# Fitting a minibinder to a secreted bacterial protein

How do you cover a greasy surface that has a charged rim? On this target, a secreted bacterial protein or one domain of it, the site combines leucine-rich strands with loops carrying aromatic, acidic and basic side chains. A partner must bury the nonpolar parts without stranding polar groups away from water.

Target sequence: MDAMRTVVLLLATLTCGVSQVQASSPDAWQQLDKTERAACLKTSQLQDVKVLGKQARFDDQVGYDALLLQGRYPQKHMNNRKGLELCLYHRQSGKATVTEWDSVEKR

Starting binder, 84 residues: MKILRFKSEEQLEEAVEILRERGFSTAYLDPPGEYPDVLVVAGRVNGKLKLGAYEVDGPVAQEGKADPEVQKAFEEAYEEVMSQ

Predicted structure:
């Protein structure tokens, strides 16, 4: 290994060290909102699912955001009936969990 | 399924404040259209996160889905407020 290869390895190390962890900006909050919406939609059991309204953000002691999801039941016997899910997004881990919603729905 | 009927919206919010005093966190979801607001209640009981979600329409809270510990706490807050 000559001095040229050593310099290239150091530069490659520095280049790899150039991180996109500049997540403390205002754009970081917009990215978080997109990420949590995507995670909830991916976790949903409904077809054509969408987020209803804005998230409710719990404080850091709880560490979750709550979202309502609306879509259609995928089972044929449901005749494309609309359904609701409550999604909980754990901000630290990025994990979404959806909960069955048995509430009264507007028709 | 439980329905908690207060005498006023102010009494419902008093019960929600009692939940917060007892260590629960609360947040409202405001879905579009004619859907009622949804009160979400969260707290840790024995180290585990416990949750409740309630449809709120004026002075009425109706359970959508609630862990028993959250439902019990909200019912206790209801009884405390209604005893005033």
């Amino acid at each position: 290994m000559d001095a040229m290869r050593t310099v290239v390895l150091l530069l490659a190390t520095l280049t790899c060290g150039v991180s996109q962890v500049q997540a403390s900006s205002p754009d970081a909050w917009q990215q978080l909102d997109k990420t949590e919406r995507a995670a909830c939609l991916k976790t949903s059991q409904l077809q054509d699912v969408k987020v209803l309204g804005k998230q409710a953000r719990f404080d850091d002691q709880v560490g979750y955001d709550a979202l309502l999801l609306q879509g259609r039941y995928p089972q044929k016997h449901m005749n494309n009936r609309k359904g609701l899910e409550l999604c909980l997004y754990h901000r630290q881990s990025g994990k979404a969990t959806v909960t069955e919603w048995d509430s009264v729905e507007k028709r | 399924m439980k329905i908690l009927r207060f005498k006023s919206e102010e009494q419902l919010e008093e019960a929600v404040e009692i939940l917060r005093e007892r260590g629960f966190s609360t947040a409202y979801l405001d879905p579009p259209g004619e859907y009622p607001d949804v009160l979400v209640v969260a707290g840790r009981v024995n180290g585990k996160l416990k949750l409740g979600a309630y449809e709120v329409d004026g002075p009425v809270a109706q359970e959508g889905k609630a862990d028993p510990e959250v439902q019990k706490a909200f019912e206790e807050a209801y009884e405390e407020v209604m005893s005033q």

All structures and outcomes here are computed, and none has been tested by experiment. Edits always belong to the binder, and each variant is built from and compared with the current lead, initially the starting design.

## Ala27Trp/Tyr35Gln/Glu55Leu

Q: Ala27 rests on target Phe58. Tyr35 touches target Leu52 and Leu84 and hydrogen-bonds to Gln70, while Glu55 lies against target Trp101 and bonds to Ser103. What happens if all three change?

A: The variant ranks far lower, with no reliable bound structure. Added bulk or lost hydrogen bonds could be responsible, but the edits cannot be separated.

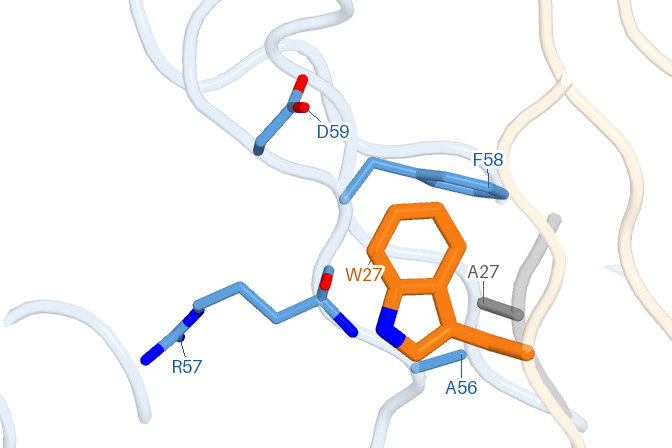
Ala27Trp near target Ala56, Arg57, Phe58 and Asp59, with the old side chain gray, the new one orange and target residues blue. Dashes in these pictures mark polar contacts in a single prediction; the text follows the consensus of the predictions, so the two can differ.

## Leu29Phe/Glu34Gly/Ala53Ser

Q: Leu29 sits among target Gln55, Ala56, Ala66 and Leu68, and Ala53 meets target Trp101. Glu34, in a loop, has no steady partner. How does this trio fare?

A: It is predicted to impair binding severely, and the binder cannot be placed with confidence. A rigid ring at 29 or a hydroxyl at 53 may suit these largely nonpolar surroundings poorly.

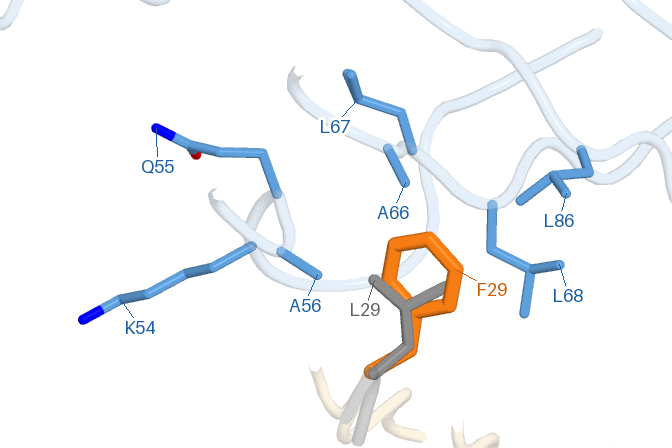
Leu29Phe with target Gln55, Ala56, Ala66 and Leu68.

## Leu49Tyr

Q: Leu49, on the binder's fourth strand, leans on target Tyr64. What about pairing ring with ring?

A: This ranks lower and gives no dependable pose. Aromatic stacking needs the right geometry, which this position may not offer.

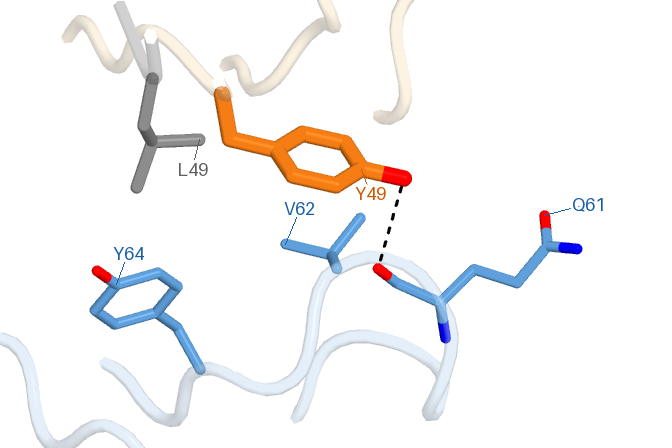
Leu49Tyr beside target Gln61, Val62 and Tyr64.

## Ala53Ile

Q: On the same strand, Ala53 touches only target Trp101. What does a branched hydrocarbon do here?

A: It is predicted to improve binding greatly, and the variant becomes the current lead. Ile53 keeps Trp101 and also reaches target Leu86 and Thr99. Binder Val40 gains Leu86, while binder Val38 trades Trp101 for Leu68. Isoleucine, well suited to strands, probably fills space that alanine leaves empty.

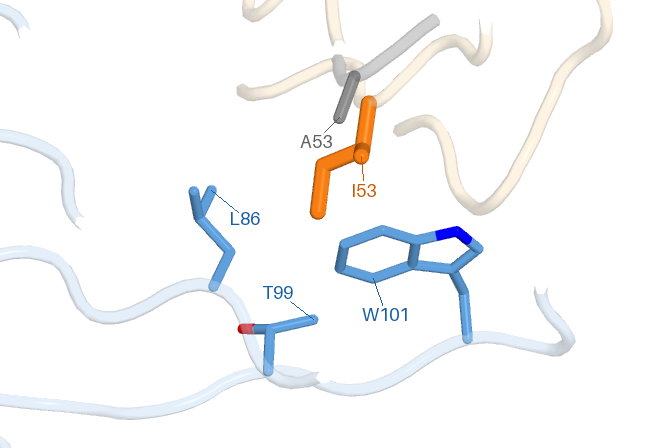
Ala53Ile with target Leu86, Thr99 and Trp101.

## Phe74Leu

Q: Phe74, in the binder's second helix, makes no steady target contact. Does its size matter?

A: The ranking is essentially unchanged, and the current lead stays. Leu74 is likewise away from the interface, where one hydrophobic residue can apparently replace the other.

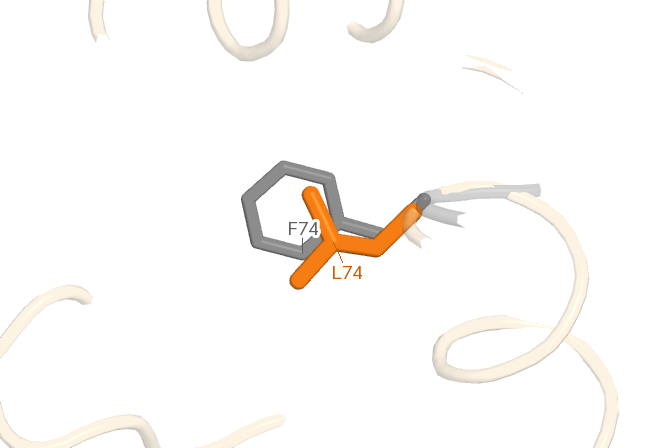
Phe74Leu, with no target residue close enough to draw.

## Ala27Arg/Pro32Glu/Gln62Glu

Q: Binder Ala27, Pro32 and Gln62 touch target Phe58, Leu52 and Val104, respectively. What follows when all three become charged?

A: The variant ranks higher and takes over as the current lead. Arg27 lies along target Ala56 and Phe58 and hydrogen-bonds to the Arg57 backbone. Glu32 meets target Gly53, and Glu62 has no steady partner. Binder Glu34 gains hydrogen bonds to target Gln70 and, backbone to backbone, Lys106, while binder Glu55 loses one to Val104. Arginine's greasy stem and polar tip plausibly suit this edge, though the credit belongs to the set.

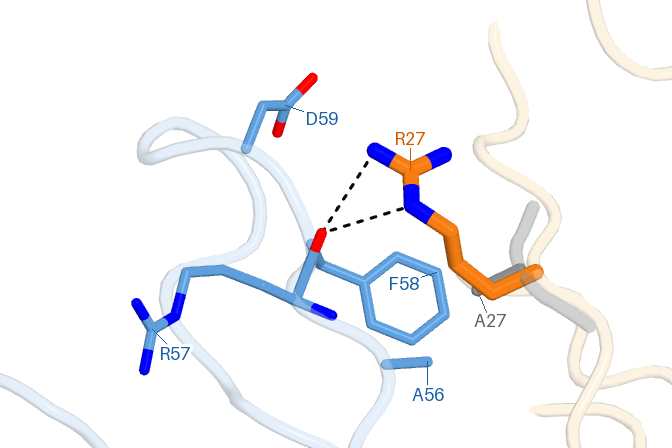
Ala27Arg near target Ala56, Arg57, Phe58 and Asp59.

## Glu34Thr/Leu49Ser/Gly64Val

Q: Glu34 now bonds to target Gln70 and Lys106, though it sits near the like charge of Glu105. Leu49 covers target Tyr64, and Gly64 grazes target Trp101. How do these replacements do?

A: They rank far lower, with no credible pose. Serine offers little nonpolar cover and valine may crowd the glycine's place, but neither is tested alone.

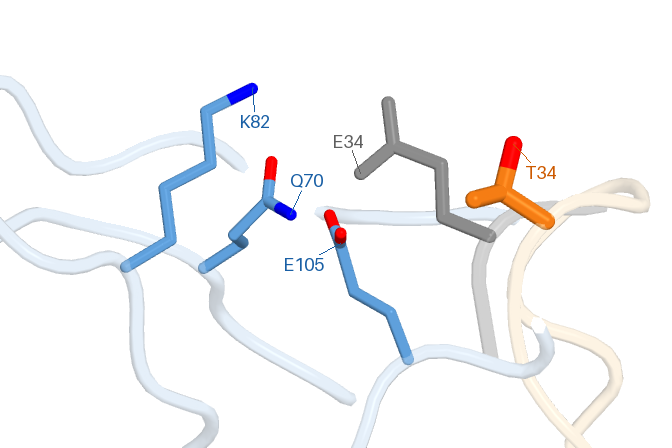
Glu34Thr, laid onto the earlier design's pose, with target Gln70, Lys82 and Glu105.

## Leu29Phe/Arg44Ser

Q: Leu29 still nestles between target Ala56, Ala66 and Leu68, and Arg44 hydrogen-bonds to the backbone of target Gln61 and Val62. What do a ring and a short hydroxyl side chain bring?

A: The pair is predicted to impair binding sharply, and no trustworthy complex emerges. Phe29 has now appeared in two poor variants, which raises suspicion without isolating it.

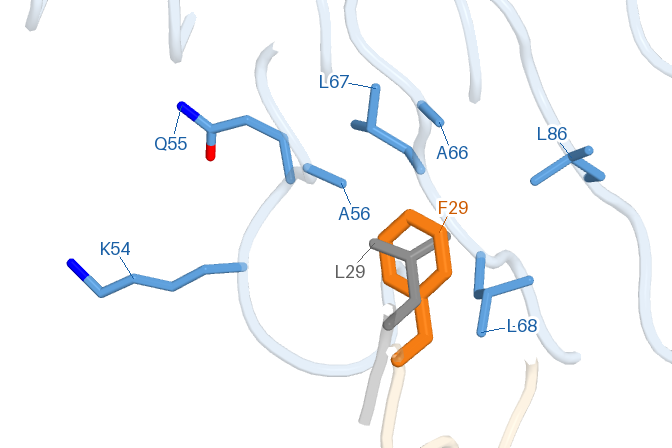
Leu29Phe with target Gln55, Ala56, Ala66 and Leu68.

## Ala42Gln/Arg44Met

Q: Ala42, on the third strand, touches target Phe58 and Val62, near Arg44's backbone bonds. What if 42 turns polar and 44 nonpolar?

A: The ranking falls a long way, and the binder's placement is uncertain. Glutamine may bury an unpaired amide, and methionine cannot make arginine's hydrogen bonds.

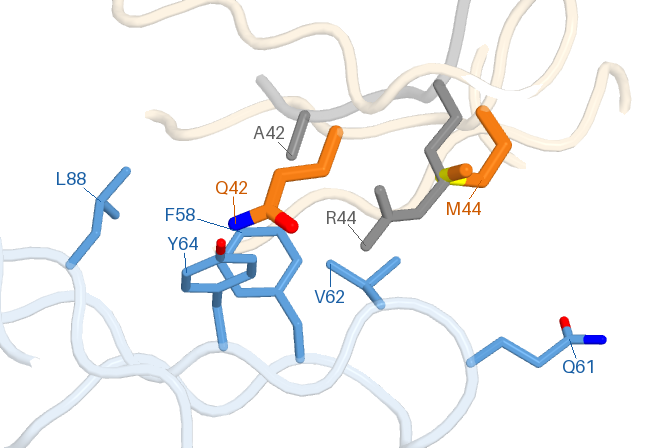
Ala42Gln/Arg44Met with target Phe58, Gln61, Val62, Tyr64 and Leu88.

## Leu51Val

Q: Leu51 rests against target Leu88. Does one carbon make a difference?

A: The variant ranks about level, so the current lead keeps leucine. Val51 still reaches Leu88, and binder Glu32 picks up a hydrogen bond to the target's Gly53 backbone. Either aliphatic side chain seems adequate.

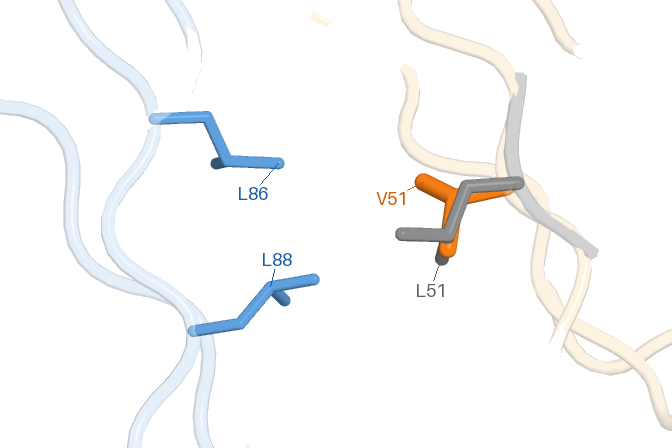
Leu51Val beside target Leu86 and Leu88.

## Arg27Glu/Glu32Pro/Arg44Glu

Q: Arg27 and Arg44 both bond to target backbone, and Glu32 touches target Gly53. What comes of reversing both positive charges and restoring the proline?

A: This is predicted to impair binding. Glu27 still lies on target Ala56, Arg57 and Phe58, but without the hydrogen bond, and Glu44 makes no steady contact. Pro32 returns to target Leu52, and binder Glu34 loses its bonds. Glutamate cannot donate to backbone carbonyls, which may explain part of the decline.

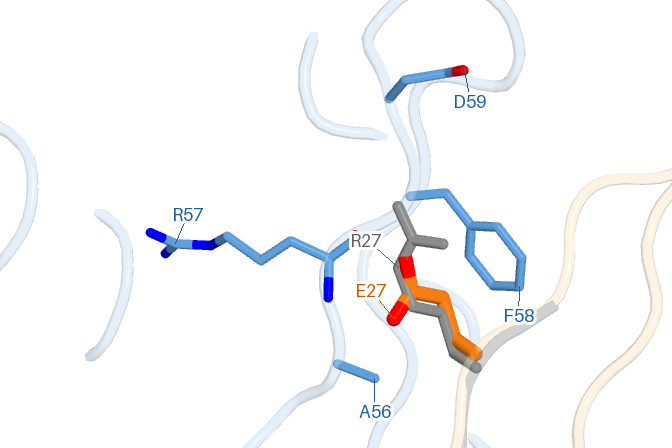
Arg27Glu near target Ala56, Arg57, Phe58 and Asp59.

## Glu34Arg/Ala42Arg/Glu55Leu

Q: Glu34 sits close to target Glu105, Ala42 touches target Phe58 and Val62, and Glu55 now hydrogen-bonds to target Trp101 beside Ser103. How does this more positive binder rank?

A: Far lower, and without a convincing pose. Any relief of repulsion at 34 may be outweighed by a buried charge at 42 or the missing bond at 55.

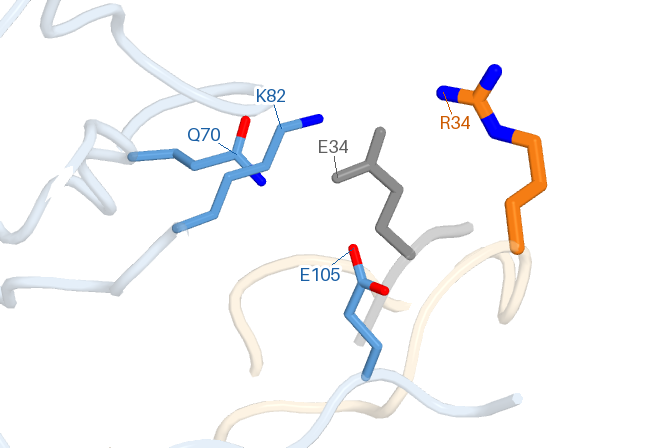
Glu34Arg, laid onto the earlier design's pose, with target Gln70, Lys82 and Glu105.

## Glu55Ala

Q: What if Glu55, the partner of target Trp101 and Ser103, is trimmed with nothing else changed?

A: That alone is predicted to impair binding greatly. Ala55 touches target Trp101 and Val104 but has no side-chain hydrogen bond, and binder Glu32 and Glu34 lose their hold on target Gly53 and Lys106. The carboxylate probably anchors this edge, consistent with both poor Leu55 variants.

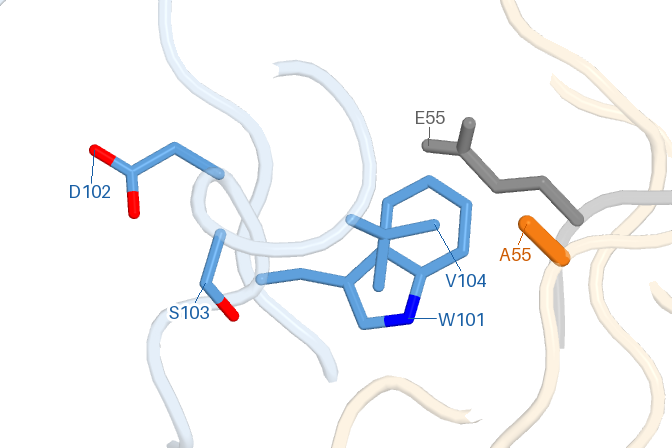
Glu55Ala with target Trp101, Asp102, Ser103 and Val104.

## Tyr28Met/Gly64Leu

Q: Tyr28 only brushes target Ala56, as Gly64 does target Trp101. What do methionine and leucine make of these margins?

A: The variant ranks much lower. Leu64 does press on Trp101, but Met28 has no steady contact, and binder Glu34 and Tyr35 lose target Lys106 and Ser103. The new bulk may displace the target's loop, so an added contact need not be a gain.

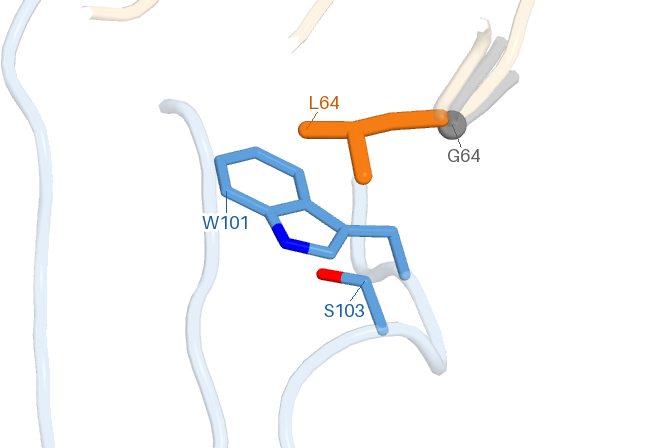
Gly64Leu beside target Trp101 and Ser103.

## Leu29Met/Glu32Ala/Pro36Glu

Q: Leu29 occupies its niche by target Gln55 and Leu68, while loop residues Glu32 and Pro36 touch target Gly53 and Lys106. What is the effect of changing all three?

A: A large drop in rank. Met29 keeps most of leucine's neighbours, exchanging target Gln55 for Leu67, but Ala32 and Glu36 make no steady contact and binder Glu34's bonds disappear. Removing the proline may loosen the loop.

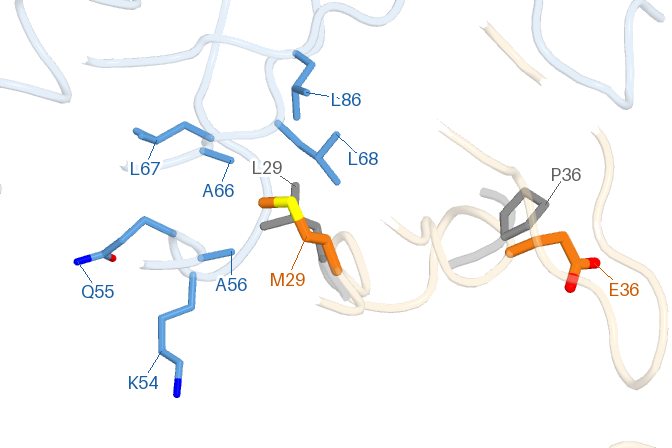
Leu29Met/Pro36Glu, with target Gln55, Ala56, Ala66, Leu67 and Leu68.

## Glu34Leu/Pro36Leu/Leu49Trp

Q: Glu34 and Pro36 meet the target around Gln70 and Lys106, and Leu49 meets target Tyr64. How does a greasier set behave?

A: It is predicted to impair binding heavily, and the binder shifts. Leu34 finds target Leu52, Leu36 has no steady partner, and Trp49 touches target Val62 instead of Tyr64. Binder Tyr35 loses target Leu84, Ser103 and Val104. Extra hydrophobicity seems no substitute for fit.

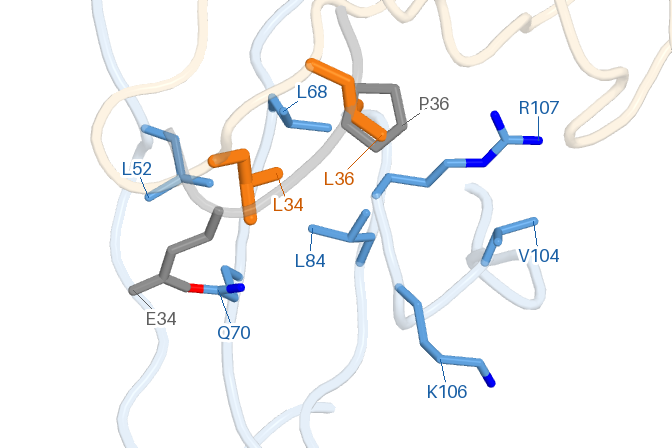
Glu34Leu/Pro36Leu with target Leu52, Gln70, Leu84 and Lys106.

## Ser25Gln/Leu29Tyr

Q: On the second strand, Ser25 touches target Phe58, and Leu29 lies between target Ala56, Ala66 and Leu68. What do larger polar residues do?

A: They rank far lower, despite new hydrogen bonds from Gln25 to target Asp59 and from Tyr29 to the backbone of target Leu52 and Leu68. Tyr29 gives up Ala56 and Ala66, and binder Glu34 loses its bonds. The ring may fit the niche poorly, though the contacts alone do not explain so large a fall.

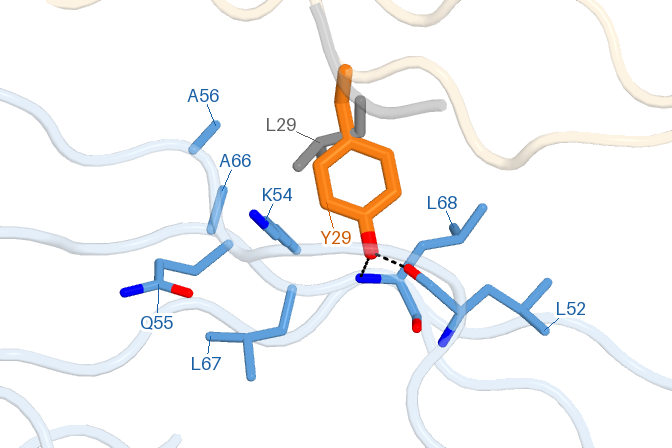
Leu29Tyr with target Leu52, Lys54, Gln55, Ala56, Ala66 and Leu68.

## Leu29Glu/Pro36Trp

Q: Leu29 has mostly nonpolar target neighbours, and Pro36 rests on target Lys106. What about an acid at the first and an indole at the second?

A: The variant ranks much lower, and its bound position is unresolved. Stripping water from a carboxylate is costly, and the loop may also miss its proline.

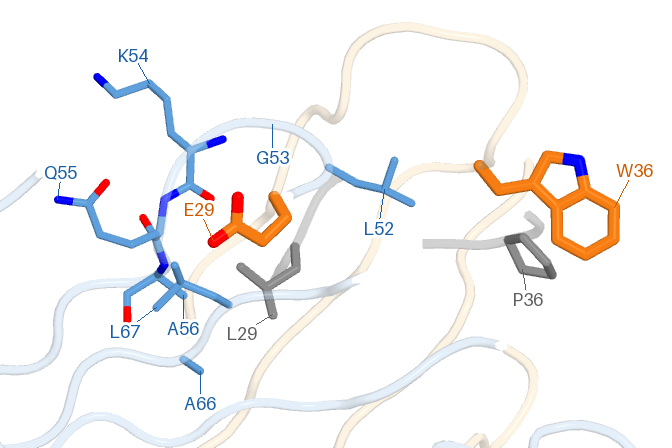
Leu29Glu/Pro36Trp, with target Leu52, Lys54, Gln55, Ala56 and Ala66.

## Arg20Lys/Ala42Leu

Q: Arg20, in the binder's first helix, has no steady target contact, while Ala42 touches target Phe58 and Val62. How do lysine and leucine compare?

A: They are predicted to improve binding, and this becomes the current lead. Leu42 adds target Leu88, and binder Leu51 gains target Leu86 and Thr99. Binder Arg44's backbone bonds and Glu34's bond to target Gln70 are lost, so neither appears essential. Lys20 stays out of contact, making better filling by Leu42 the likelier cause, although it is not isolated.

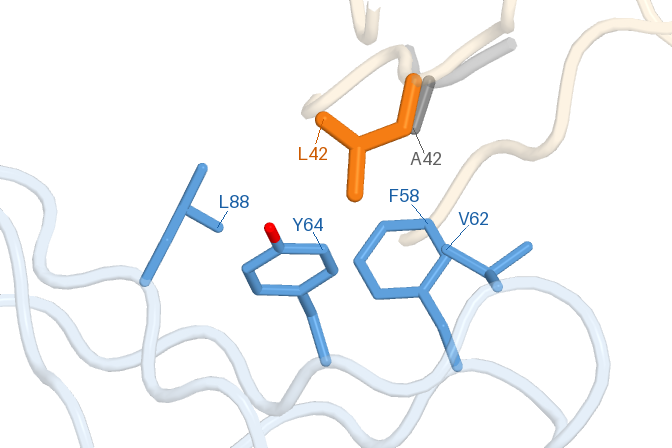
Ala42Leu with target Phe58, Val62, Tyr64 and Leu88.

## What the target asks of a binder

The best design carries Arg20Lys/Ala27Arg/Pro32Glu/Ala42Leu/Ala53Ile/Gln62Glu. It ranks far higher than the start and has a confidently predicted interface.

Final sequence: MKILRFKSEEQLEEAVEILKERGFSTRYLDPEGEYPDVLVVLGRVNGKLKLGIYEVDGPVAEEGKADPEVQKAFEEAYEEVMSQ

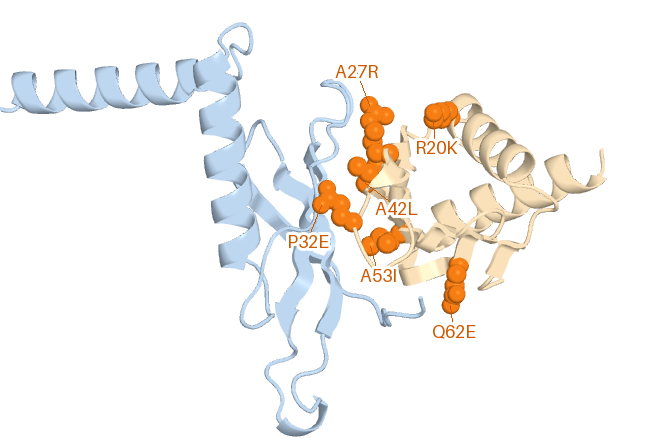
The whole final complex, with the target pale blue, the binder pale orange and side chains that differ from the start as orange spheres.

The predictions favor an aliphatic centre on the binder's strands. Isoleucine at 53, against target Leu86, Thr99 and Trp101, is the clearest single gain. Leucine suits 42, between target Phe58, Val62 and Leu88, and leucine or valine serves at 51. Binder Val38 and Val40 complete the patch, with Leu29 against target Ala56, Ala66 and Leu68, and Leu49 against target Tyr64.

At the rim, they favor well-placed polar groups: above all glutamate at 55, bonding to target Trp101, and more tentatively arginine at 27, reaching the target's Arg57 backbone.

They disfavor trimming Glu55 or putting tyrosine at 49. On weaker evidence from combined edits, they also argue against replacing Leu29 or Pro36, placing polar residues at 42, or adding bulk at Gly64.